# Side-chain replacements in an antibody against a Neorickettsia BolA protein

The target was a BolA family protein from Neorickettsia, with the sequence: MPVEEKEITRLLLDAFPDVDPETDMHLVDTVGDKDHYLLKIRSTSFAGKSAVERHRLVVSALGEILKGRLHSISIETKVKS

Its site comprised a helical surface, a neighbouring strand and adjoining loops. The starting binder was an antibody Fv: VH: QVQLQESGPGLVKPSETLSLTCTVSGFSITMASWHWVRQAPGKGLEWLGVIIHTGDADYNTPFTSRLTISVDTSKNQFSLKLSSVTAADTAVYYCARDFGYYLDHWGQGTLVTVSS VL: EIVLTQSPDFQSVTPKEKVTITCRASQSVGKNLHWYQQKPDQSPKLLIKHVSTLASGIPSRFSGSGSGTDFTLTINSLEAEDAATYYCQQNYGAQETFGQGTKLEIK

Antibody residues carry the prefix H: (heavy) or L: (light), target residues carry none, and numbering runs sequentially along each chain. Initially, CDR-H1 lay against L66, H71 and S72, CDR-H2 reached V52, H55 and the strand, and CDR-H3 extended across R56 to K67. H:D98 and L:E96 both formed salt bridges with R56. All structures and binding effects here came from computation rather than experiment.

Round 1. L:N91S shortened a CDR-L3 residue that grazed R56. Grafting it onto the starting design improved the predicted grip, and this variant became the baseline. Serine also only grazed R56, while H:Y101 lost its contacts with E53, L57 and S60. The contacts did not explain the gain.

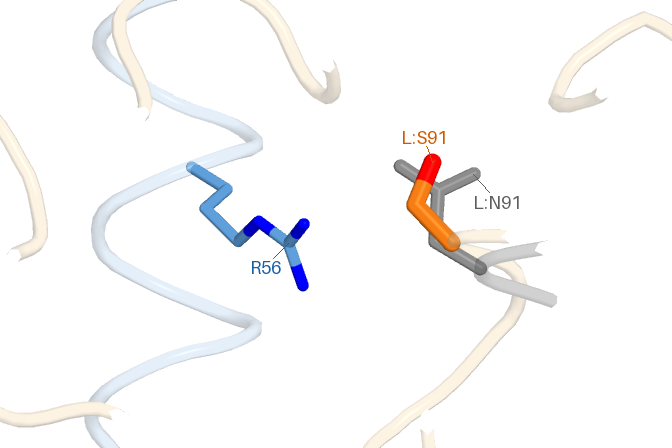
L:N91S beside R56, with the old side chain in gray, the new in orange and the target in blue. In every panel, a dashed line is a polar contact in that particular model; a bond that most other predictions lack is treated as absent in the text.

Round 2. H:Y101L replaced a CDR-H3 tyrosine resting on R56. The variant was flagged as probably looser than the baseline in predicted binding, and was dropped. Leucine touched both R56 and S60, so an added contact did not guarantee improvement. Tyrosine may have suited this polar patch better.

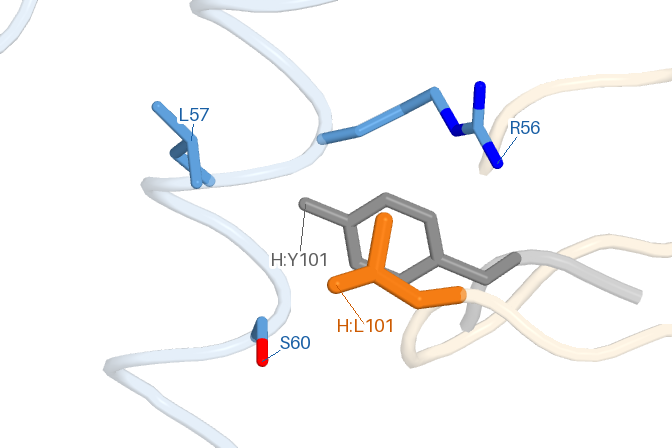
H:Y101L with R56, L57 and S60.

Round 3. H:M31G + L:E96D removed a CDR-H1 side chain lying against L66, H71, S72 and I73, and shortened the CDR-L3 acid paired with R56. The modelled interface was likely worse, so the baseline stood. Aspartate kept the salt bridge, but glycine merely brushed V59 and I73. Lost methionine packing plausibly outweighed contacts gained elsewhere.

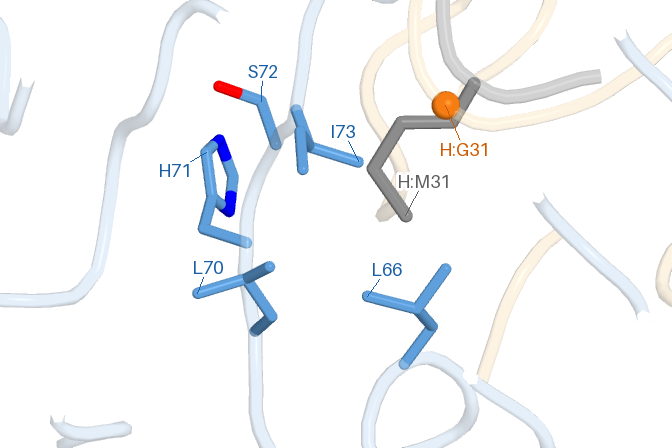
H:M31G with L66, H71, S72 and I73.

Round 4. H:T30S + L:S91N trimmed a CDR-H1 threonine that touched S74 and hydrogen-bonded through its backbone to H55, and restored asparagine near R56. With this pair, affinity was expected to decrease, and neither was kept. H:S30 retained the bond but lost S74. Reversing the first round could itself have accounted for the decline.

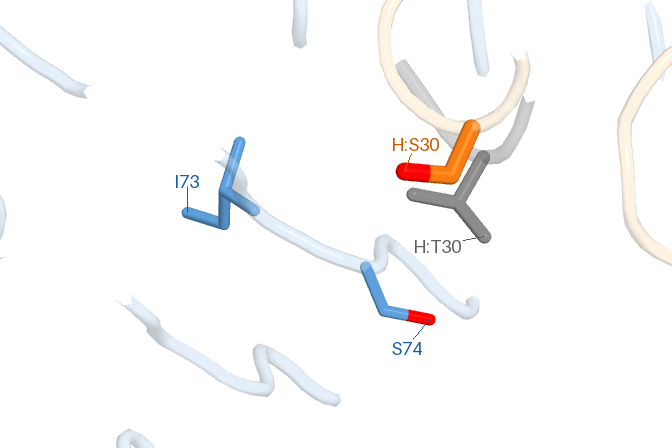
H:T30S beside I73 and S74.

Round 5. H:S33D + H:Y101T changed a CDR-H1 serine lightly touching V52 and R56, and the tyrosine on R56. Grafting them in loosened the predicted grip, leaving the baseline unchanged. Aspartate hydrogen-bonded to H55, and threonine still met R56. The cost of burying a charge or losing the ring may have exceeded the benefit.

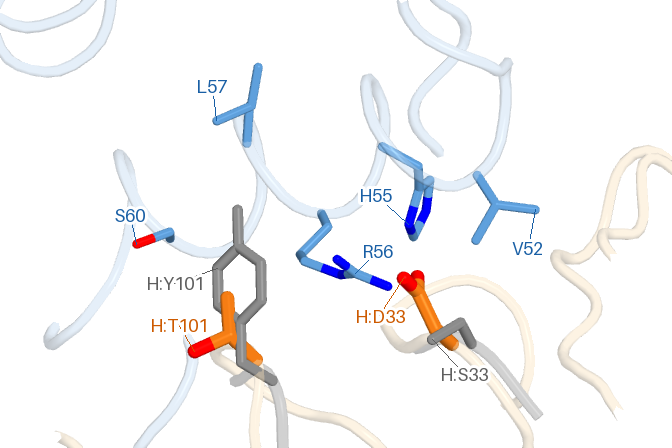
H:S33D + H:Y101T with V52, H55, R56 and S60.

Round 6. H:Y101F + L:S91R + L:G93N altered the tyrosine on R56 and two CDR-L3 residues skimming that arginine, with the glycine also near E53. The prediction flagged this set as probably looser, and it was discarded. Phenylalanine contacted R56, L57 and S60, asparagine grazed E53, and H:Y102 lost its hydrogen bond to K67. L:R91 placed positive charge near R56, suggesting repulsion as one cause.

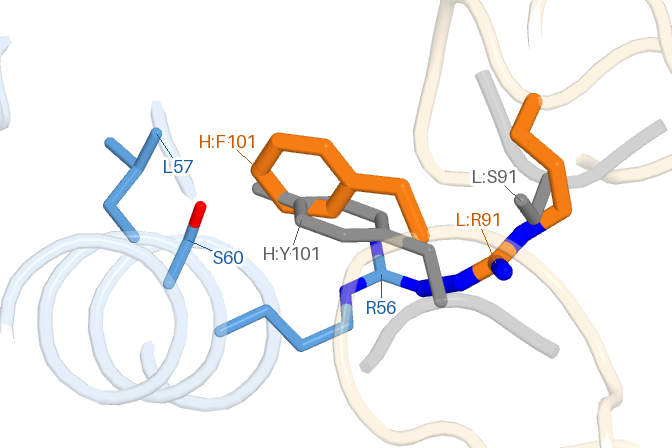
H:Y101F + L:S91R with R56, L57 and S60.

Round 7. H:D58Y replaced a CDR-H2 aspartate that hydrogen-bonded to S50 and leaned on V52. The computed interface was far worse than that of the baseline, which was retained. Tyrosine lay against S50 without the bond, and the contacts of H:Y102 with K67 and L:A94 with E53 were lost. This spot apparently suited a compact hydrogen-bond acceptor.

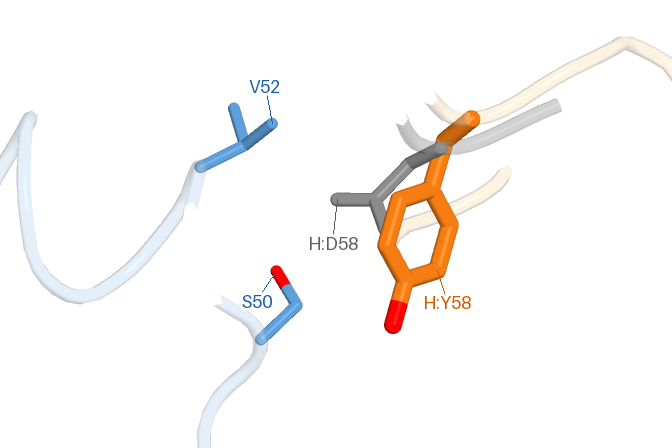
H:D58Y beside S50 and V52.

Round 8. H:T30I + L:E96D changed the threonine contacting H55 and S74, and the glutamate paired with R56. With both present, affinity was predicted to increase, and they entered the baseline. Isoleucine packed against S74 without the backbone bond to H55, aspartate preserved the salt bridge, and H:Y101 regained S60. Greater hydrophobicity or a better-placed carboxylate might have helped, but neither replacement was tested alone.

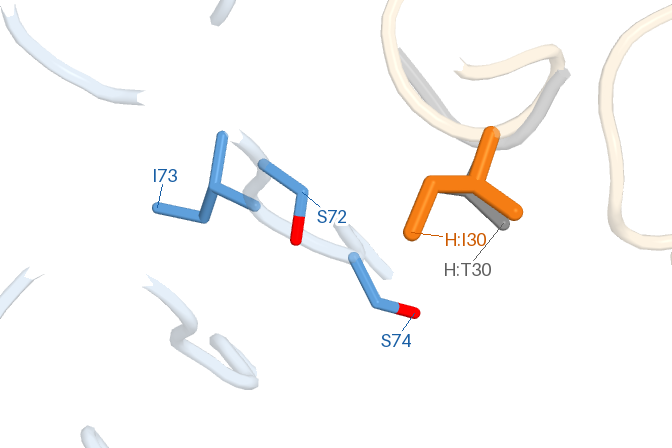
H:T30I with S72, I73 and S74.

Round 9. H:A32Q + H:D58I + L:G93K replaced a CDR-H1 alanine grazing H55, the aspartate on S50 and V52, and the glycine near E53 and R56. Grafting them onto the baseline greatly loosened the predicted grip, and all were dropped. Glutamine and lysine made only glancing contacts, while isoleucine kept V52 but lost the S50 bond. As in round 7, that loss was a plausible cause, though not isolated here.

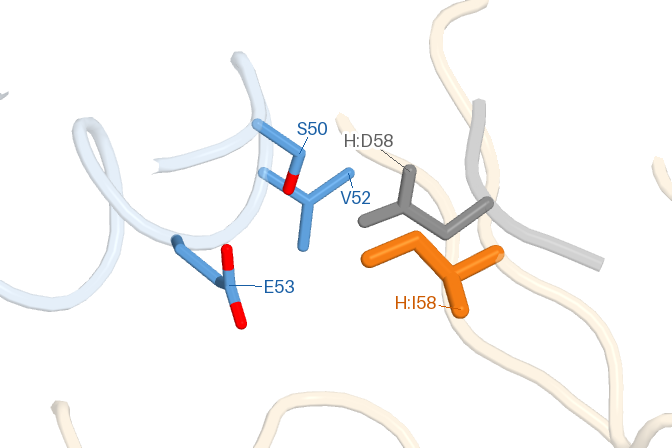
H:D58I with S50, V52 and E53.

Round 10. L:S91Y enlarged the serine at the fringe of R56. Its modelled binding was flagged as probably looser, so serine stayed. Tyrosine both packed against and hydrogen-bonded to R56, while L:A94 lost its packing with E53. Serine had now outranked asparagine and tyrosine directly, suggesting a preference for a small side chain.

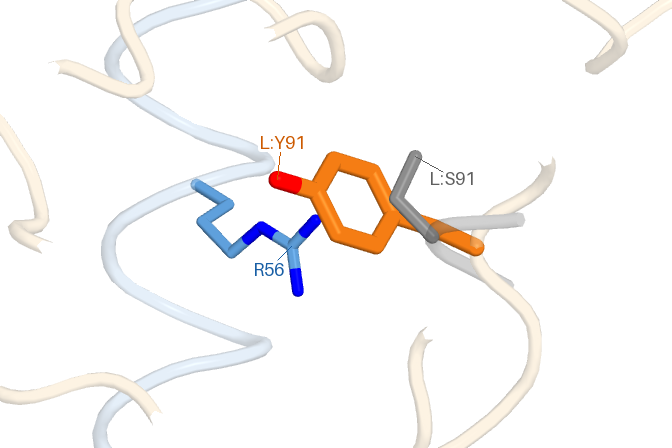
L:S91Y beside R56.

Round 11. H:M31H + L:A94N + L:D96E changed the methionine on L66 and H71 to I73, the CDR-L3 alanine on E53, and the acid paired with R56. The predicted interface was likely worse, and the baseline held. Histidine bonded to the I73 backbone but gave up H71, both light-chain positions kept their partners, and H:Y102 lost its K67 bond. Flexible, nonpolar methionine may have fitted better, although the light-chain replacements could also have contributed.

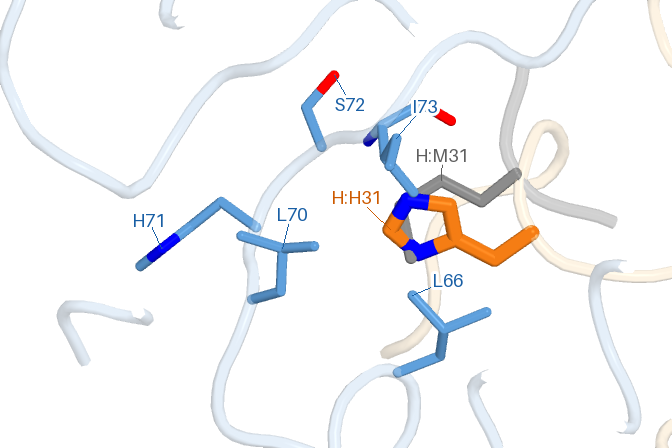
H:M31H with L66, H71, S72 and I73.

Round 12. H:I30T + H:H53Y + H:Y101F replaced the isoleucine on S74, a CDR-H2 histidine bonded to the I75 backbone, and the tyrosine on R56 and S60. With these three, affinity was expected to fall sharply, and none was kept. Threonine made only faint contacts, H:Y53 kept the bond and added H55, and phenylalanine added L57. Lost S74 packing and the missing hydroxyl at H:101 were possible causes.

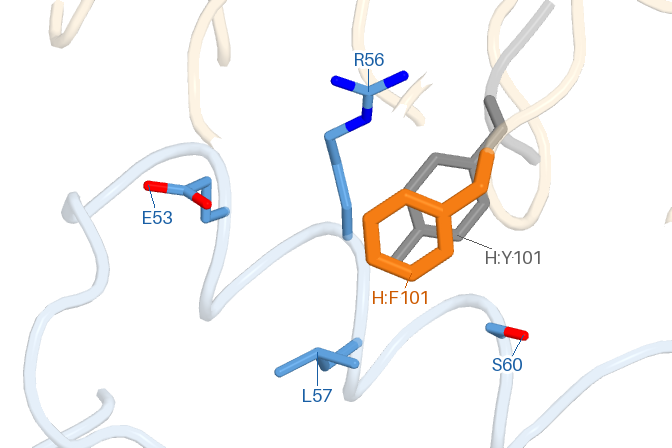
H:Y101F with E53, R56, L57 and S60.

Round 13. H:I52Q + H:Y101Q put glutamine in place of the CDR-H2 isoleucine covering A51, V52 and H55, and the tyrosine on R56 and S60. This graft greatly weakened the predicted grip and was set aside. H:Q101 gained a hydrogen bond to S60, but H:Q52 lost A51, and neighbouring H:H53 lost its I75 bond. A polar amide probably suited the nonpolar A51 and V52 poorly, and new salt bridges elsewhere did not compensate.

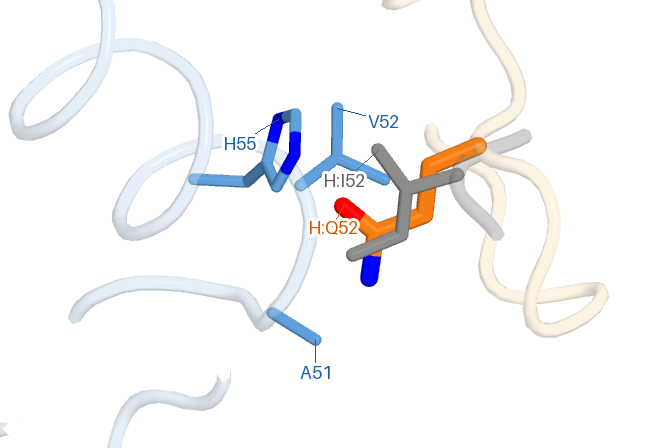
H:I52Q with A51, V52 and H55.

Round 14. H:Y101F alone removed the hydroxyl from the tyrosine on R56 and S60. The prediction flagged it as probably looser than the baseline, which remained. Phenylalanine kept both contacts and added L57. The hydroxyl therefore seemed useful in this setting, although no hydrogen bond to the target explained why.

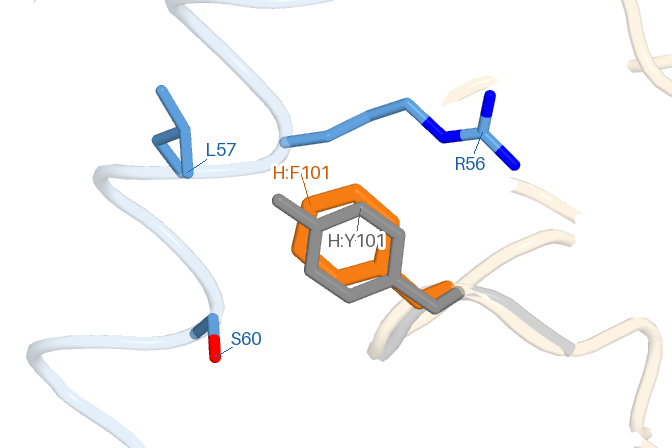
H:Y101F with R56, L57 and S60.

Round 15. H:I30T + H:H53Y again changed the isoleucine on S74 and the histidine bonded to I75. The computed interface was likely worse than that of the baseline, and the pair was dropped. Tyrosine kept the backbone bond and packed against I75, whereas threonine only skimmed H55, I73 and S74, perhaps a costly loss of packing. The decline was milder than in round 12, consistent with an extra penalty there from H:Y101F.

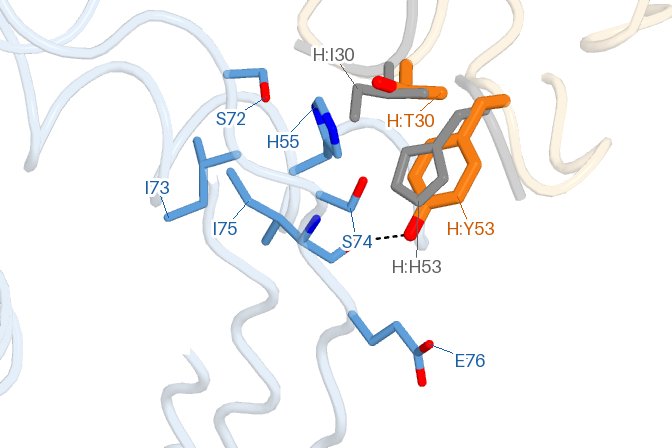
H:I30T + H:H53Y with H55 and the strand from S72 to E76.

Round 16. H:H53Y + H:F99V + H:Y101L replaced the histidine bonded to I75, a CDR-H3 phenylalanine on V59, L66 and K67, and the tyrosine on R56 and S60. With this combination, affinity was predicted to increase, and it became the baseline. All three kept those contacts, H:Y53 added H55, and H:V99 formed a backbone-to-backbone hydrogen bond with S60. Elsewhere, H:D104 gained a salt bridge with K67, H:S33 packed against R56, and the L:A94 backbone bonded to E53, although H:I52 lost A51. Smaller side chains may have let CDR-H3 settle differently, accommodating a leucine that had been unfavorable alone. No single replacement could be credited.

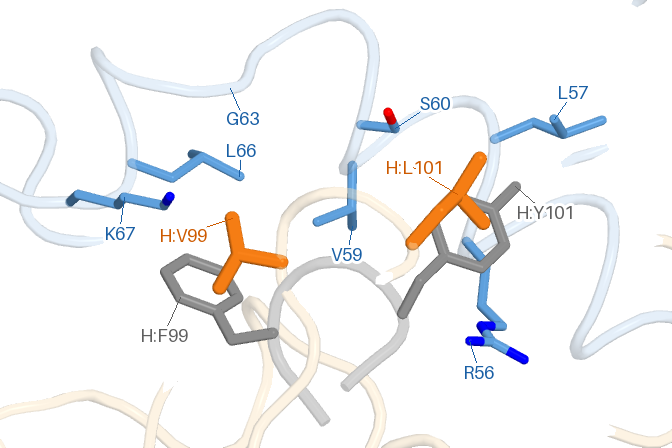
H:F99V + H:Y101L with R56, V59, S60, L66 and K67.

The round 16 design was the best overall, with predicted binding far better than that of the start and a confidently modelled interface. It carried H:T30I + H:H53Y + H:F99V + H:Y101L + L:N91S + L:E96D, giving the sequence: VH: QVQLQESGPGLVKPSETLSLTCTVSGFSIIMASWHWVRQAPGKGLEWLGVIIYTGDADYNTPFTSRLTISVDTSKNQFSLKLSSVTAADTAVYYCARDVGLYLDHWGQGTLVTVSS VL: EIVLTQSPDFQSVTPKEKVTITCRASQSVGKNLHWYQQKPDQSPKLLIKHVSTLASGIPSRFSGSGSGTDFTLTINSLEAEDAATYYCQQSYGAQDTFGQGTKLEIK

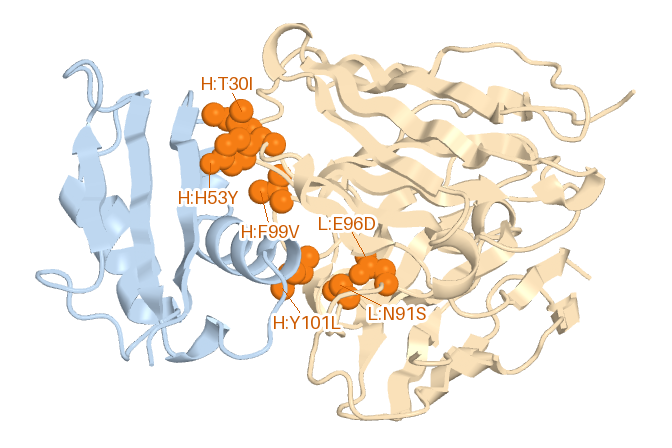
The final complex, with the target in pale blue, the binder in pale orange and side chains that differ from the start as orange spheres.

Taken together, the predictions favored a binder that met R56 with two acids, H:D98 and L:D96, and kept a small serine nearby at L:91. Around A51, V52 and H55 they favored nonpolar packing from H:V50 and H:I52, with aspartate at H:58 bonding to S50. Along the strand, the preferred designs had hydrophobic residues at H:30 and H:31 and a ring at H:53 able to hydrogen-bond to the I75 backbone. In CDR-H3, a nonpolar residue at H:99 covered V59 and L66, while H:Y102 and H:D104 engaged K67. Tyrosine was preferred at H:101 in single replacements, and leucine was favored only alongside H:V99 and H:Y53.

The predictions disfavored designs with bulk or positive charge at L:91, glycine or histidine at H:31, glutamine at H:52, or no S50 bond from H:58. Extra contacts often accompanied weaker predicted binding, so each side chain had to be judged together with its neighbours.